Mutating a minibinder against a mitochondrial cardiolipin hydrolase

The target is a mitochondrial cardiolipin hydrolase from Polyneoptera, possibly a single domain of the protein.

Target sequence: MFFTDKGVECKDDCYKKNICSKKEGCAYQNLRRLVNLFESSTKTLDICIYLLTSKQMAEAISKVKRKGVKVRIIADGDMSFCSGSQIDILRREGVFVRTKKSPFLMHHKFAIIDNNILINGSCNWTMQGLTGNWDNILVTSVPDIVQPYSEHFNMLWKEFSEQSVLRLI

The binder is an 80-residue minibinder, and its starting sequence is: SHHHKEVKIIMEFPVEDKDGNQLEIIFEFKVENDKKLIKKFEKLFNELDRLKRRLKKDGASLKEIRRTLREKVERFLKKL

Predicted complex (target, then binder):
Amino acid sequence: MFFTDKGVECKDDCYKKNICSKKEGCAYQNLRRLVNLFESSTKTLDICIYLLTSKQMAEAISKVKRKGVKVRIIADGDMSFCSGSQIDILRREGVFVRTKKSPFLMHHKFAIIDNNILINGSCNWTMQGLTGNWDNILVTSVPDIVQPYSEHFNMLWKEFSEQSVLRLI
Amino acid sequence: SHHHKEVKIIMEFPVEDKDGNQLEIIFEFKVENDKKLIKKFEKLFNELDRLKRRLKKDGASLKEIRRTLREKVERFLKKL
Repeated sequence: MFFTDKGVECKDDCYKKNICSKKEGCAYQNLRRLVNLFESSTKTLDICIYLLTSKQMAEAISKVKRKGVKVRIIADGDMSFCSGSQIDILRREGVFVRTKKSPFLMHHKFAIIDNNILINGSCNWTMQGLTGNWDNILVTSVPDIVQPYSEHFNMLWKEFSEQSVLRLI
Repeated sequence: SHHHKEVKIIMEFPVEDKDGNQLEIIFEFKVENDKKLIKKFEKLFNELDRLKRRLKKDGASLKEIRRTLREKVERFLKKL
């Protein structure tokens, strides 16, 4: 999947109606593809994400959790507090979330479905990333590519913790 | 410049047991926007986080952790 700054020309109707006149790079059709991939989860959904503000992607994750899939999210500690972040909403719905206090960024943007499908790319899971940025996302089920990501995820999961949160508003 | 007379303080203490069961313990406070008062709540947060971690290490149930944190908050509020 490829994303360009021409995604600002896309309309929400492309997503709702599943109709787009563009050949490639329709931001809302790419969003539809990502949502469909998440919703295909049957056993596990493992996510490393820097910034998640897309409500459509968060709802897909929430639906998957409600179906009984084991959902784990490794998120950036600071970006989890950013305005519009969906991380706290998902955590309150019972999604397992781990962060780490660090001066450095947890800057990954990948998901692993049923230990079998990898979604990886440059794109933060935001509407700006999906519509305005030059970004790419690779989707693969090649075991020799997917397996190292699953091992890395499990290593990070052990390293990161269920972090307590203080907010002033 | 900040012009609010009050601030909302939210404390969230997620805890997971050895079986993967998860509980989210949440405290919300609406307090005067006073730096000394806010620092007392920040200190309370750190104390509650340390207590949560200690109780988990000692094998307390999720219910026991929630009860113990609530009791500490109640004692703190009585002393304000």

The site takes in the target's C-terminal stretch, from loop residues Glu162 to Ser164 into the strand running from Val165 to Ile169. Nearby are helical Asp88, Arg91 and Arg92, a loop carrying Gly94 to Phe96, and Lys70 on another strand. All structures and binding outcomes here are computed, with no measured affinities behind them. Each step mutates the best design so far, called the parent sequence. At the outset, the model cannot place the binder on the target with confidence.

Step 1 is E42K, in the binder's first helix. Per the model, it probably leaves recognition of the target about where it was. Neither the glutamate nor the lysine version has a reliable pose, so there are no contacts to interpret. The starting sequence remains the parent.

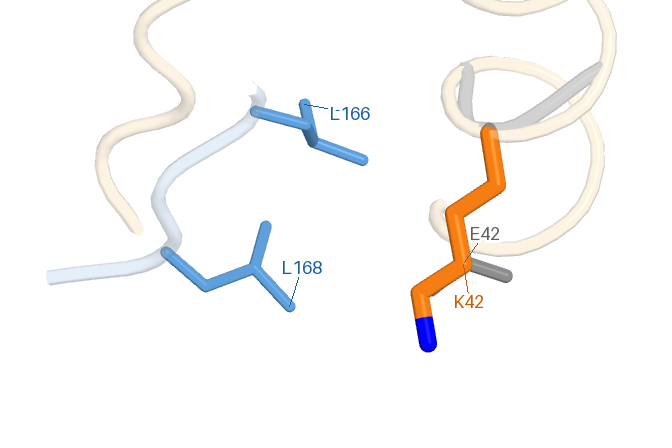
E42K near target Leu166 and Leu168, with the old binder laid onto the new pose, the old side chain gray, the new one orange and target residues blue. Throughout, dashed lines are the polar contacts of just the one model drawn; only those that persist from model to model count as bonds in the text.

Step 2 is E12Y/V15F, both in the first strand. By the model's reckoning, this variant binds about as well as the parent sequence. Two added aromatic rings still yield no trustworthy placement, and neither is kept.

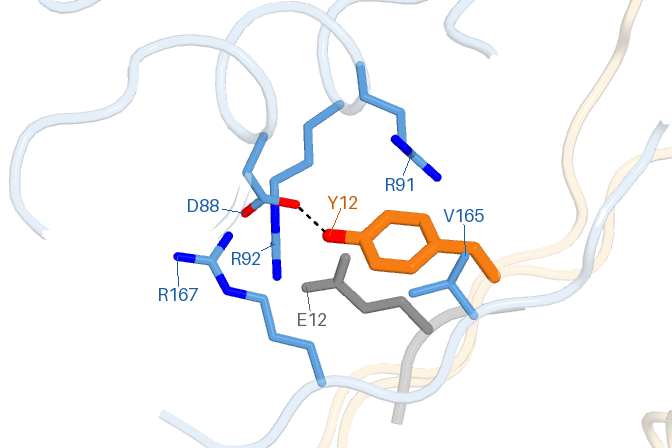
E12Y with target Asp88, Arg91, Arg92, Val165 and Arg167.

Step 3 evaluates E24M/I26T, in the second strand, and the predicted effect on binding is strongly favorable. The binder now has a defined pose. Its Met24 grazes target Arg91, Gly94 and Phe96, while its Thr26 makes no lasting contact. A flexible, nonpolar methionine may suit the surface around Phe96 better than glutamate, but such light contacts hardly explain so large a gain, and the two mutations cannot be separated. Both enter the parent sequence.

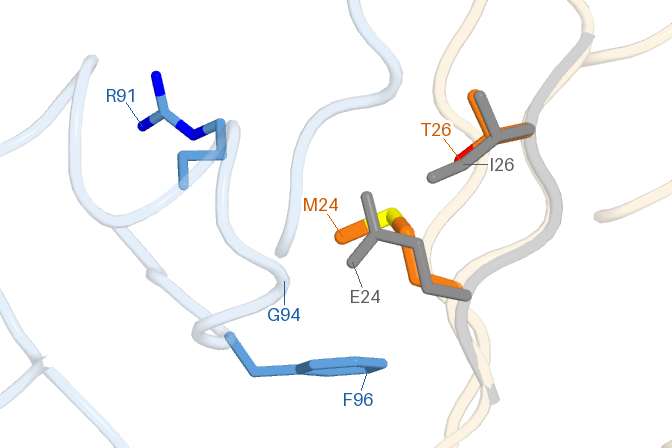
E24M/I26T with target Arg91, Gly94 and Phe96, the old binder laid onto the new pose.

Step 4 is I10E/Q22M, one mutation in each of those strands. Once they are made, the modelled interaction is weakened. Binder position 10 keeps its backbone hydrogen bond with target Arg167, and the glutamate adds a salt bridge to that residue and packing on Ile169. Binder Gln22 lay against target Lys70 and Phe96, whereas methionine lies against Gly94 and Phe96. Elsewhere, binder Pro14 leaves target Phe96, binder Glu16 loses target Trp157, and binder Glu12 comes near the like-charged target Asp88. These shifts may outweigh the new salt bridge. The pair is dropped.

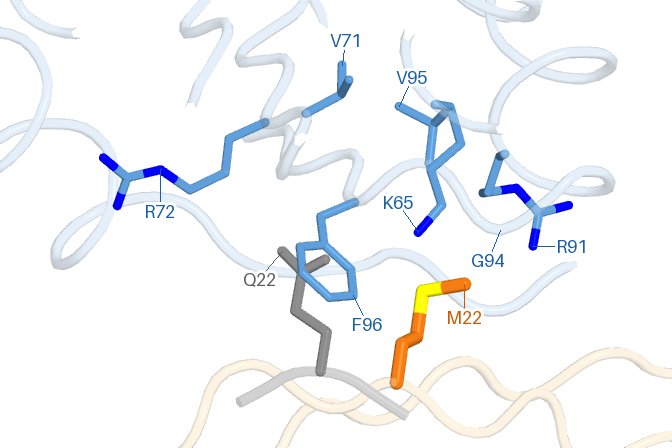
Q22M with target residues including Arg91, Gly94, Val95 and Phe96.

Step 5 assesses Q22L/D49N, in the second strand and first helix, and predicted binding is far weaker than that of the parent sequence. Like methionine, binder Leu22 trades target Lys70 for Gly94 while staying on Phe96. Binder Asn49 hydrogen-bonds to and packs against target Ser164, just as the aspartate did, and binder Glu16 gains a backbone hydrogen bond with target Glu162. Both nonpolar replacements hint that a polar residue fits better beside Lys70, though neither is tested alone and the contacts do not explain the size of this drop. The parent sequence stands.

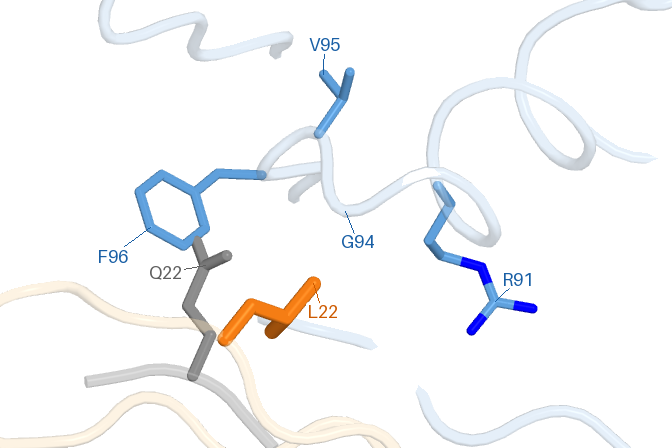
Q22L with target Arg91, Gly94, Val95 and Phe96, the old binder laid onto the new pose.

Step 6 is E12D, in the first strand. Per the model, it probably enhances recognition of the target. Both acids form a backbone hydrogen bond with target Val165 and a salt bridge with target Arg167. The shorter aspartate might hold that bridge with less loss of flexibility, but the contacts themselves show no difference. E12D is carried forward.

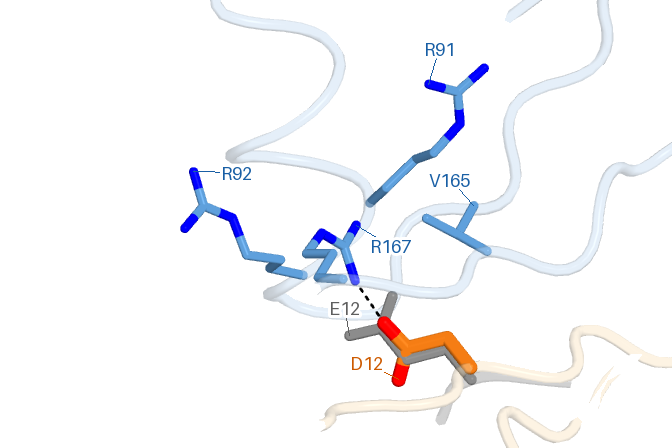
E12D with target Arg91, Arg92, Val165 and Arg167.

Step 7 is L23Y/F45E, in the second strand and first helix. By the model's reckoning, this variant is a far weaker binder than the parent sequence. Binder position 23 only brushes target Phe96 in either form. Binder Phe45 covered target Ser164, Val165 and Leu166, whereas glutamate hydrogen-bonds to Ser164 and packs only on Leu166. A few contacts appear elsewhere, but binder Val7, Pro14 and Glu42 lose packing along the target's C-terminal stretch. Putting a charge where a ring covered a largely nonpolar surface is a plausible cause, although Tyr23 may contribute. Neither is kept.

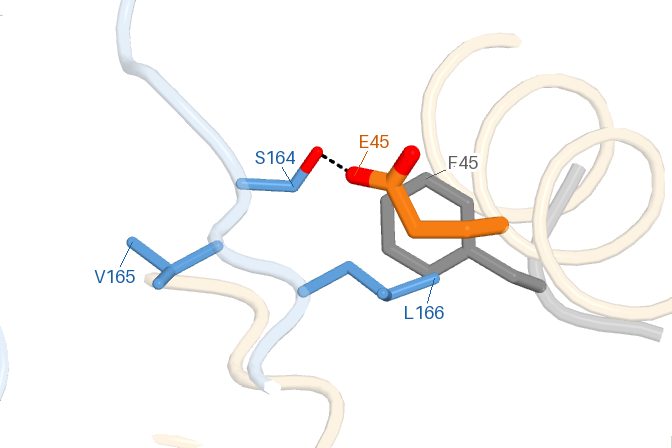
F45E with target Ser164, Val165 and Leu166.

Step 8 evaluates D12S/F13M, neighbors in the first strand, and the predicted effect is strongly unfavorable. Binder Ser12 keeps the backbone bond to target Val165 but loses the salt bridge to Arg167. Binder Met13 rests on target Ser164 as the phenylalanine did, and binder Ile9 replaces Glu42 against target Leu166. Serine may be too small to offer anything in exchange for the charge, and losing the ring at 13 may also cost. The parent sequence is unchanged.

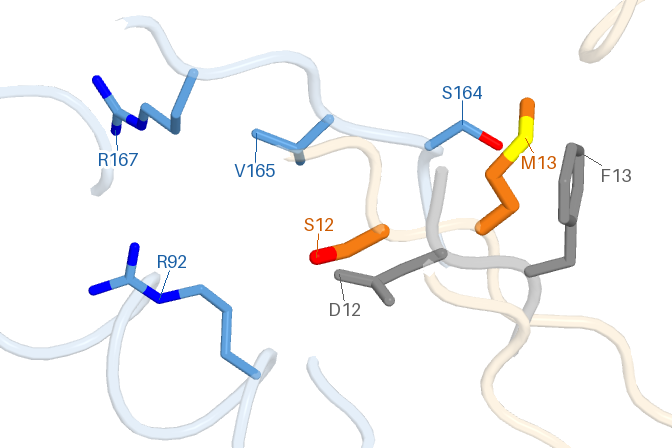
D12S/F13M with target Arg92, Ser164, Val165 and Arg167.

Step 9 is E71R, in the second helix. Once it is made, the modelled interaction is about the same as in the parent sequence. Neither side chain has a persistent contact with the target, which probably explains why reversing the charge matters so little. It is not adopted.

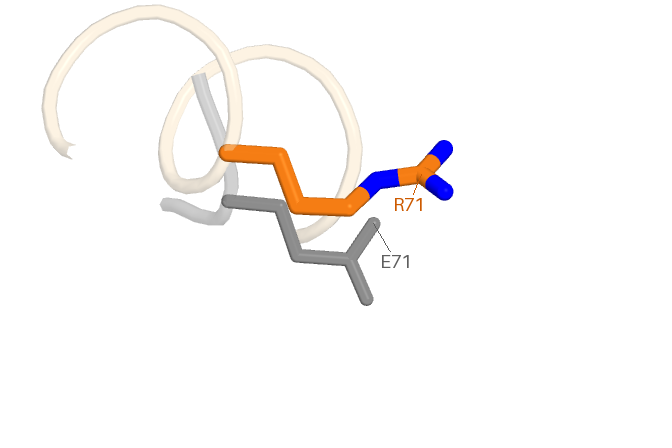
E71R, with no target residue close enough to draw.

Step 10 assesses E6T, early in the first strand, and predicted binding is on par with that of the parent sequence. Neither glutamate nor threonine engages the target steadily here. The binder keeps Glu6.

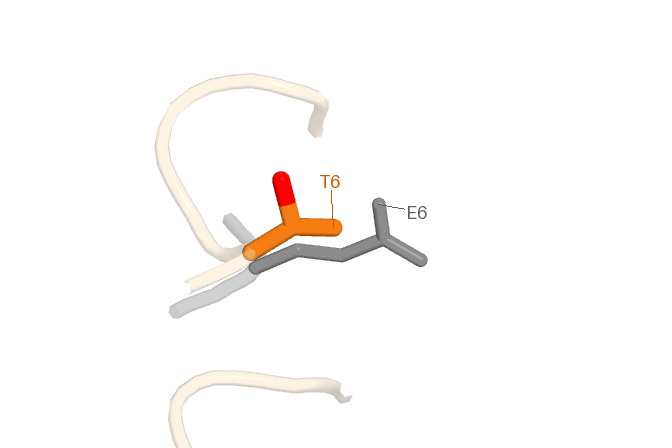
E6T, with no target residue within drawing range.

Step 11 is V15T, further along that strand. Per the model, it probably leaves recognition intact. Binder Val15 skimmed target Phe96 and Glu162, and the similarly shaped threonine skims only Phe96. Binder Ile10 gains packing on target Arg167, while binder Lys52 loses its hydrogen bond to target Ser164. This peripheral position seems to tolerate a hydroxyl, but valine stays.

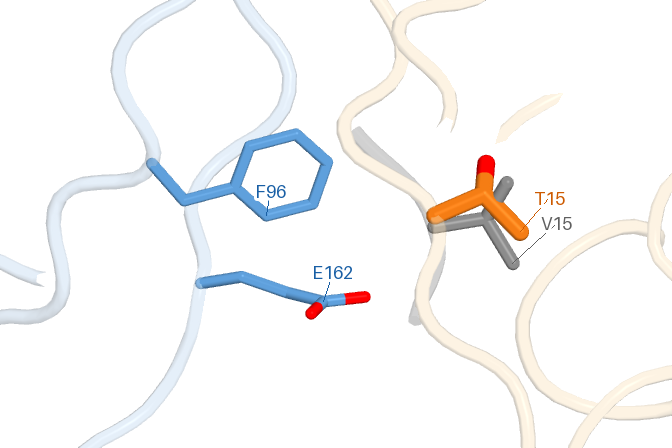
V15T with target Phe96 and Glu162.

Step 12 is F45H/K56R, both in the first helix. By the model's reckoning, this variant binds more weakly than the parent sequence. Binder His45 still covers target Ser164, Val165 and Leu166. Binder Arg56, like the lysine, forms a salt bridge with target Glu162 and sits near the like-charged Arg98. On target Leu166, binder Ile9 again takes over from Glu42. With contacts so similar, the inference is tentative: histidine, like glutamate, may be too polar to stand in for Phe45. Both mutations are discarded.

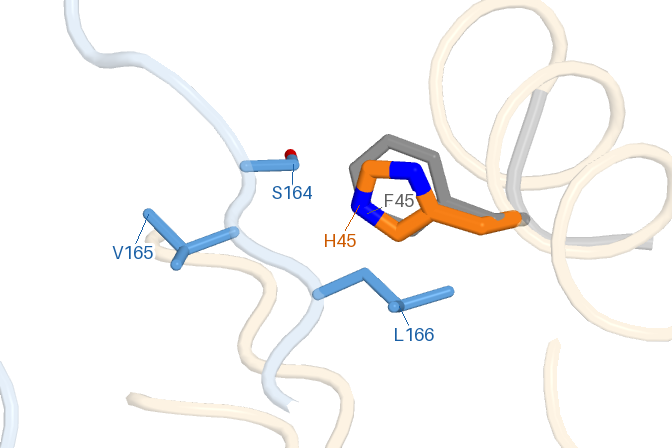
F45H with target Ser164, Val165 and Leu166.

Step 13 evaluates E42K again, now in a binder with a defined pose, and the predicted effect is neutral. Glutamate and lysine both pack against target Leu166, presumably through their methylene groups, so the sign of the charge seems unimportant. The binder retains Glu42.

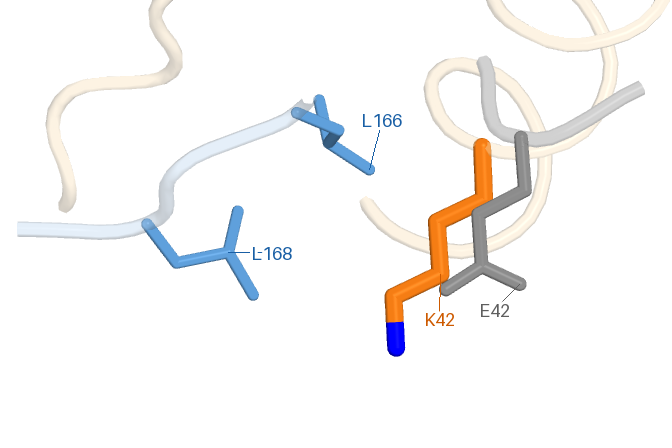
E42K with target Leu166 and Leu168.

Step 14 is F13V/E42L, in the first strand and first helix. Once these are made, the modelled interaction is undermined. Binder Leu42 still packs on target Leu166, now joined by binder Ile9, but binder Val13 scarcely reaches the target Ser164 that phenylalanine rested on. Binder Val7 also leaves target Leu168, and binder Lys52 loses its bond to Ser164. Both variants lacking Phe13 fare worse, suggesting that the ring matters, though each carries a second mutation. The parent sequence stands.

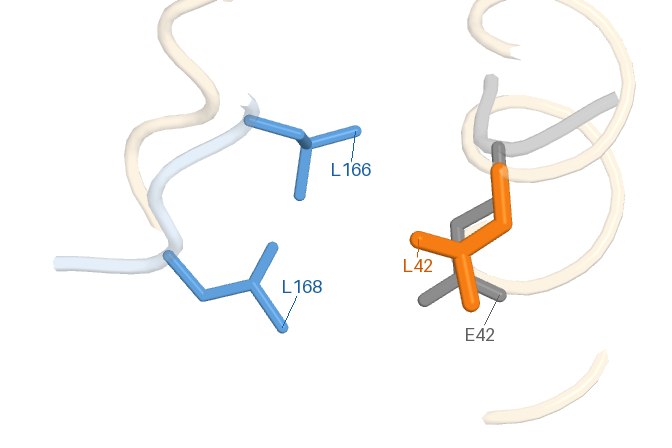
E42L with target Leu166 and Leu168.

Step 15 assesses K8L/L23Q, in the first and second strands, and predicted binding is much weaker than that of the parent sequence. Binder Leu8 preserves the backbone bond with target Ile169 and adds packing on it, while glutamine at binder position 23 gives up leucine's faint contact with target Phe96. Binder Ile10 gains packing on target Arg167, Pro14 comes off Phe96, and Glu16 moves from target Trp157 to Phe96. Leu23 may support the binder's own fold, which would also fit the Tyr23 result, but neither replacement is isolated. The pair is dropped.

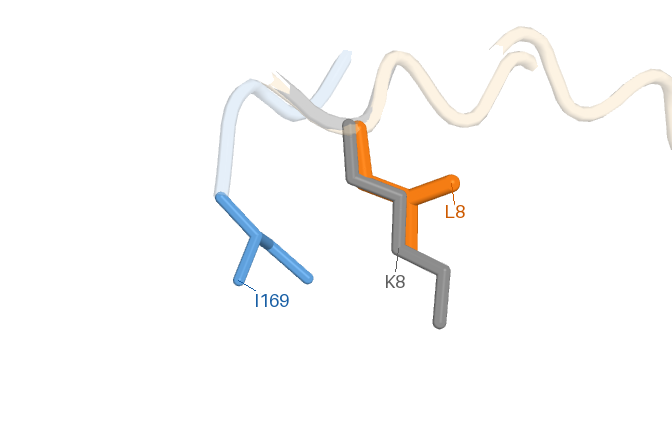
K8L with target Ile169, the old binder laid onto the new pose.

Step 16 is E16V/M24F, again one in each strand. Per the model, it probably impairs recognition. Binder Glu16 formed salt bridges with target Lys70 and Arg98 and both hydrogen-bonded to and packed on Trp157, despite lying near the acidic Glu162. Valine merely brushes target Phe96. At binder position 24, methionine lay on target Gly94 and Phe96, whereas phenylalanine lies on Arg91 and Arg92. Among other shifts, binder Pro14 leaves Phe96 and binder Gly20 loses a backbone hydrogen bond to Lys70. Loosening the hold on both Lys70 and Phe96 could account for the decline. Neither mutation is kept.

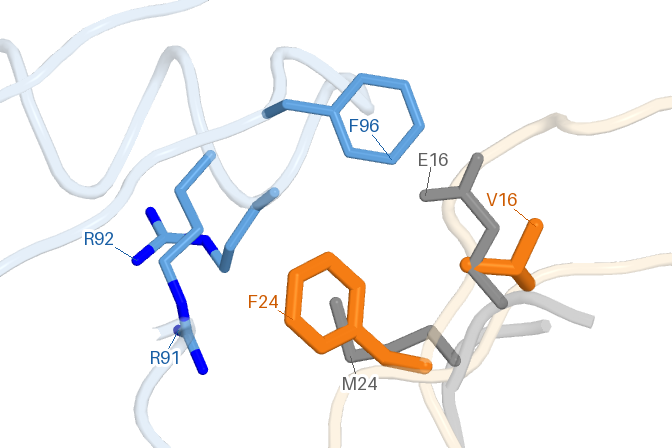
E16V/M24F with target Arg91, Arg92 and Phe96, the old binder laid onto the new pose.

Step 17 is D12F/A60I, in the first strand and a loop. By the model's reckoning, this variant is a stronger binder than the parent sequence. Binder Phe12 gives up the salt bridge to target Arg167, keeps the backbone bond to Val165, and packs against target Asp88, Arg91, Arg92 and Val165. Arginine's long chain and flat guanidinium group make good surfaces for a ring. Binder Met24 gains packing on Arg91, and binder Glu28 forms a salt bridge with Arg92, although binder Lys8 now lies near that positive charge and binder Glu16 loses target Arg98 and Trp157.

Binder position 60 has no stable target contact either way, so Phe12 is the likelier contributor, though it is not tested alone. Tyr12 brought no gain in step 2, perhaps because that binder had yet to find a pose. Both mutations join the parent sequence.

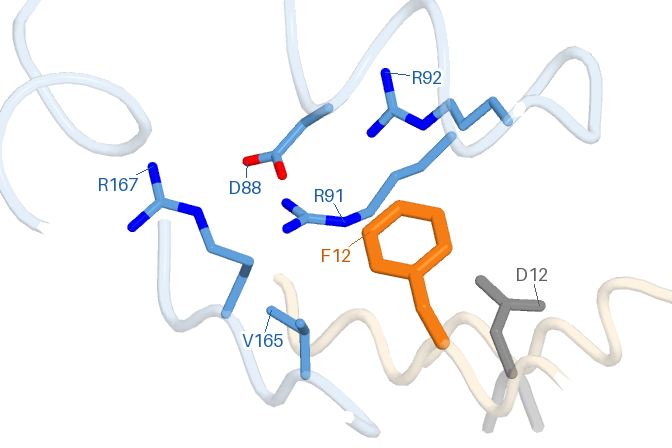
D12F with target Asp88, Arg91, Arg92, Val165 and Arg167.

Step 18 evaluates E71R in this updated parent, and the predicted effect is neutral. This second-helix position again makes no sustained contact with the target as either residue, and the mutation is left out.

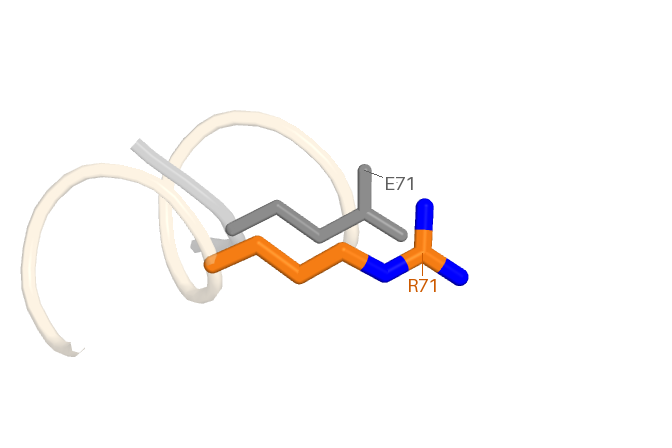
E71R, with no target residue near enough to be shown.

The best design overall is the one from step 17, which differs from the start by E12F/E24M/I26T/A60I. It is predicted to bind far better than the start, with a confidently modelled interface.

Final sequence: SHHHKEVKIIMFFPVEDKDGNQLMITFEFKVENDKKLIKKFEKLFNELDRLKRRLKKDGISLKEIRRTLREKVERFLKKL

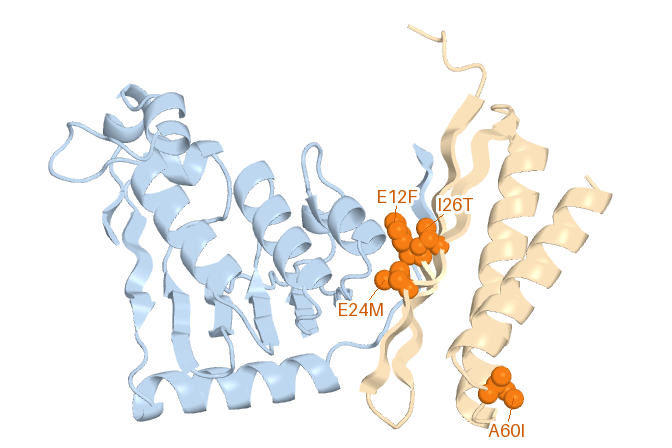
The whole final complex, with the target pale blue, the binder pale orange and side chains that differ from the start as orange spheres.

The predictions favor a binder that pairs a strand with the target's C-terminal strand, through backbone hydrogen bonds from binder positions 8, 10 and 12 to target Ile169, Arg167 and Val165. Nonpolar side chains flank that pairing: binder Ile9 and Ile38 on target Leu168, Met11 on Leu166, Phe13 on Ser164, and Phe45 across Ser164 to Leu166. Binder Asp49 and Lys52 add hydrogen bonds to Ser164.

Toward the target's helix, the predictions favor phenylalanine at binder position 12, against Arg91 and Arg92, with an aspartate bridging to Arg167 as the next best option seen. Around target Phe96 they favor a flexible methionine at 24, alongside binder Pro14 and a polar Gln22. Acids at binder positions 16 and 28 complement target Lys70 and Arg92. Binder positions 6, 15 and 71 tolerate the changes tried, and 42 accepts either charge.

The changes to avoid, on evidence from paired mutations only, are polar residues at binder position 45, serine at 12, smaller side chains at 13, nonpolar ones at 16 or 22, phenylalanine at 24, and replacement of Leu23. An extra salt bridge or packing contact does not by itself improve predicted binding, particularly when established contacts slip elsewhere.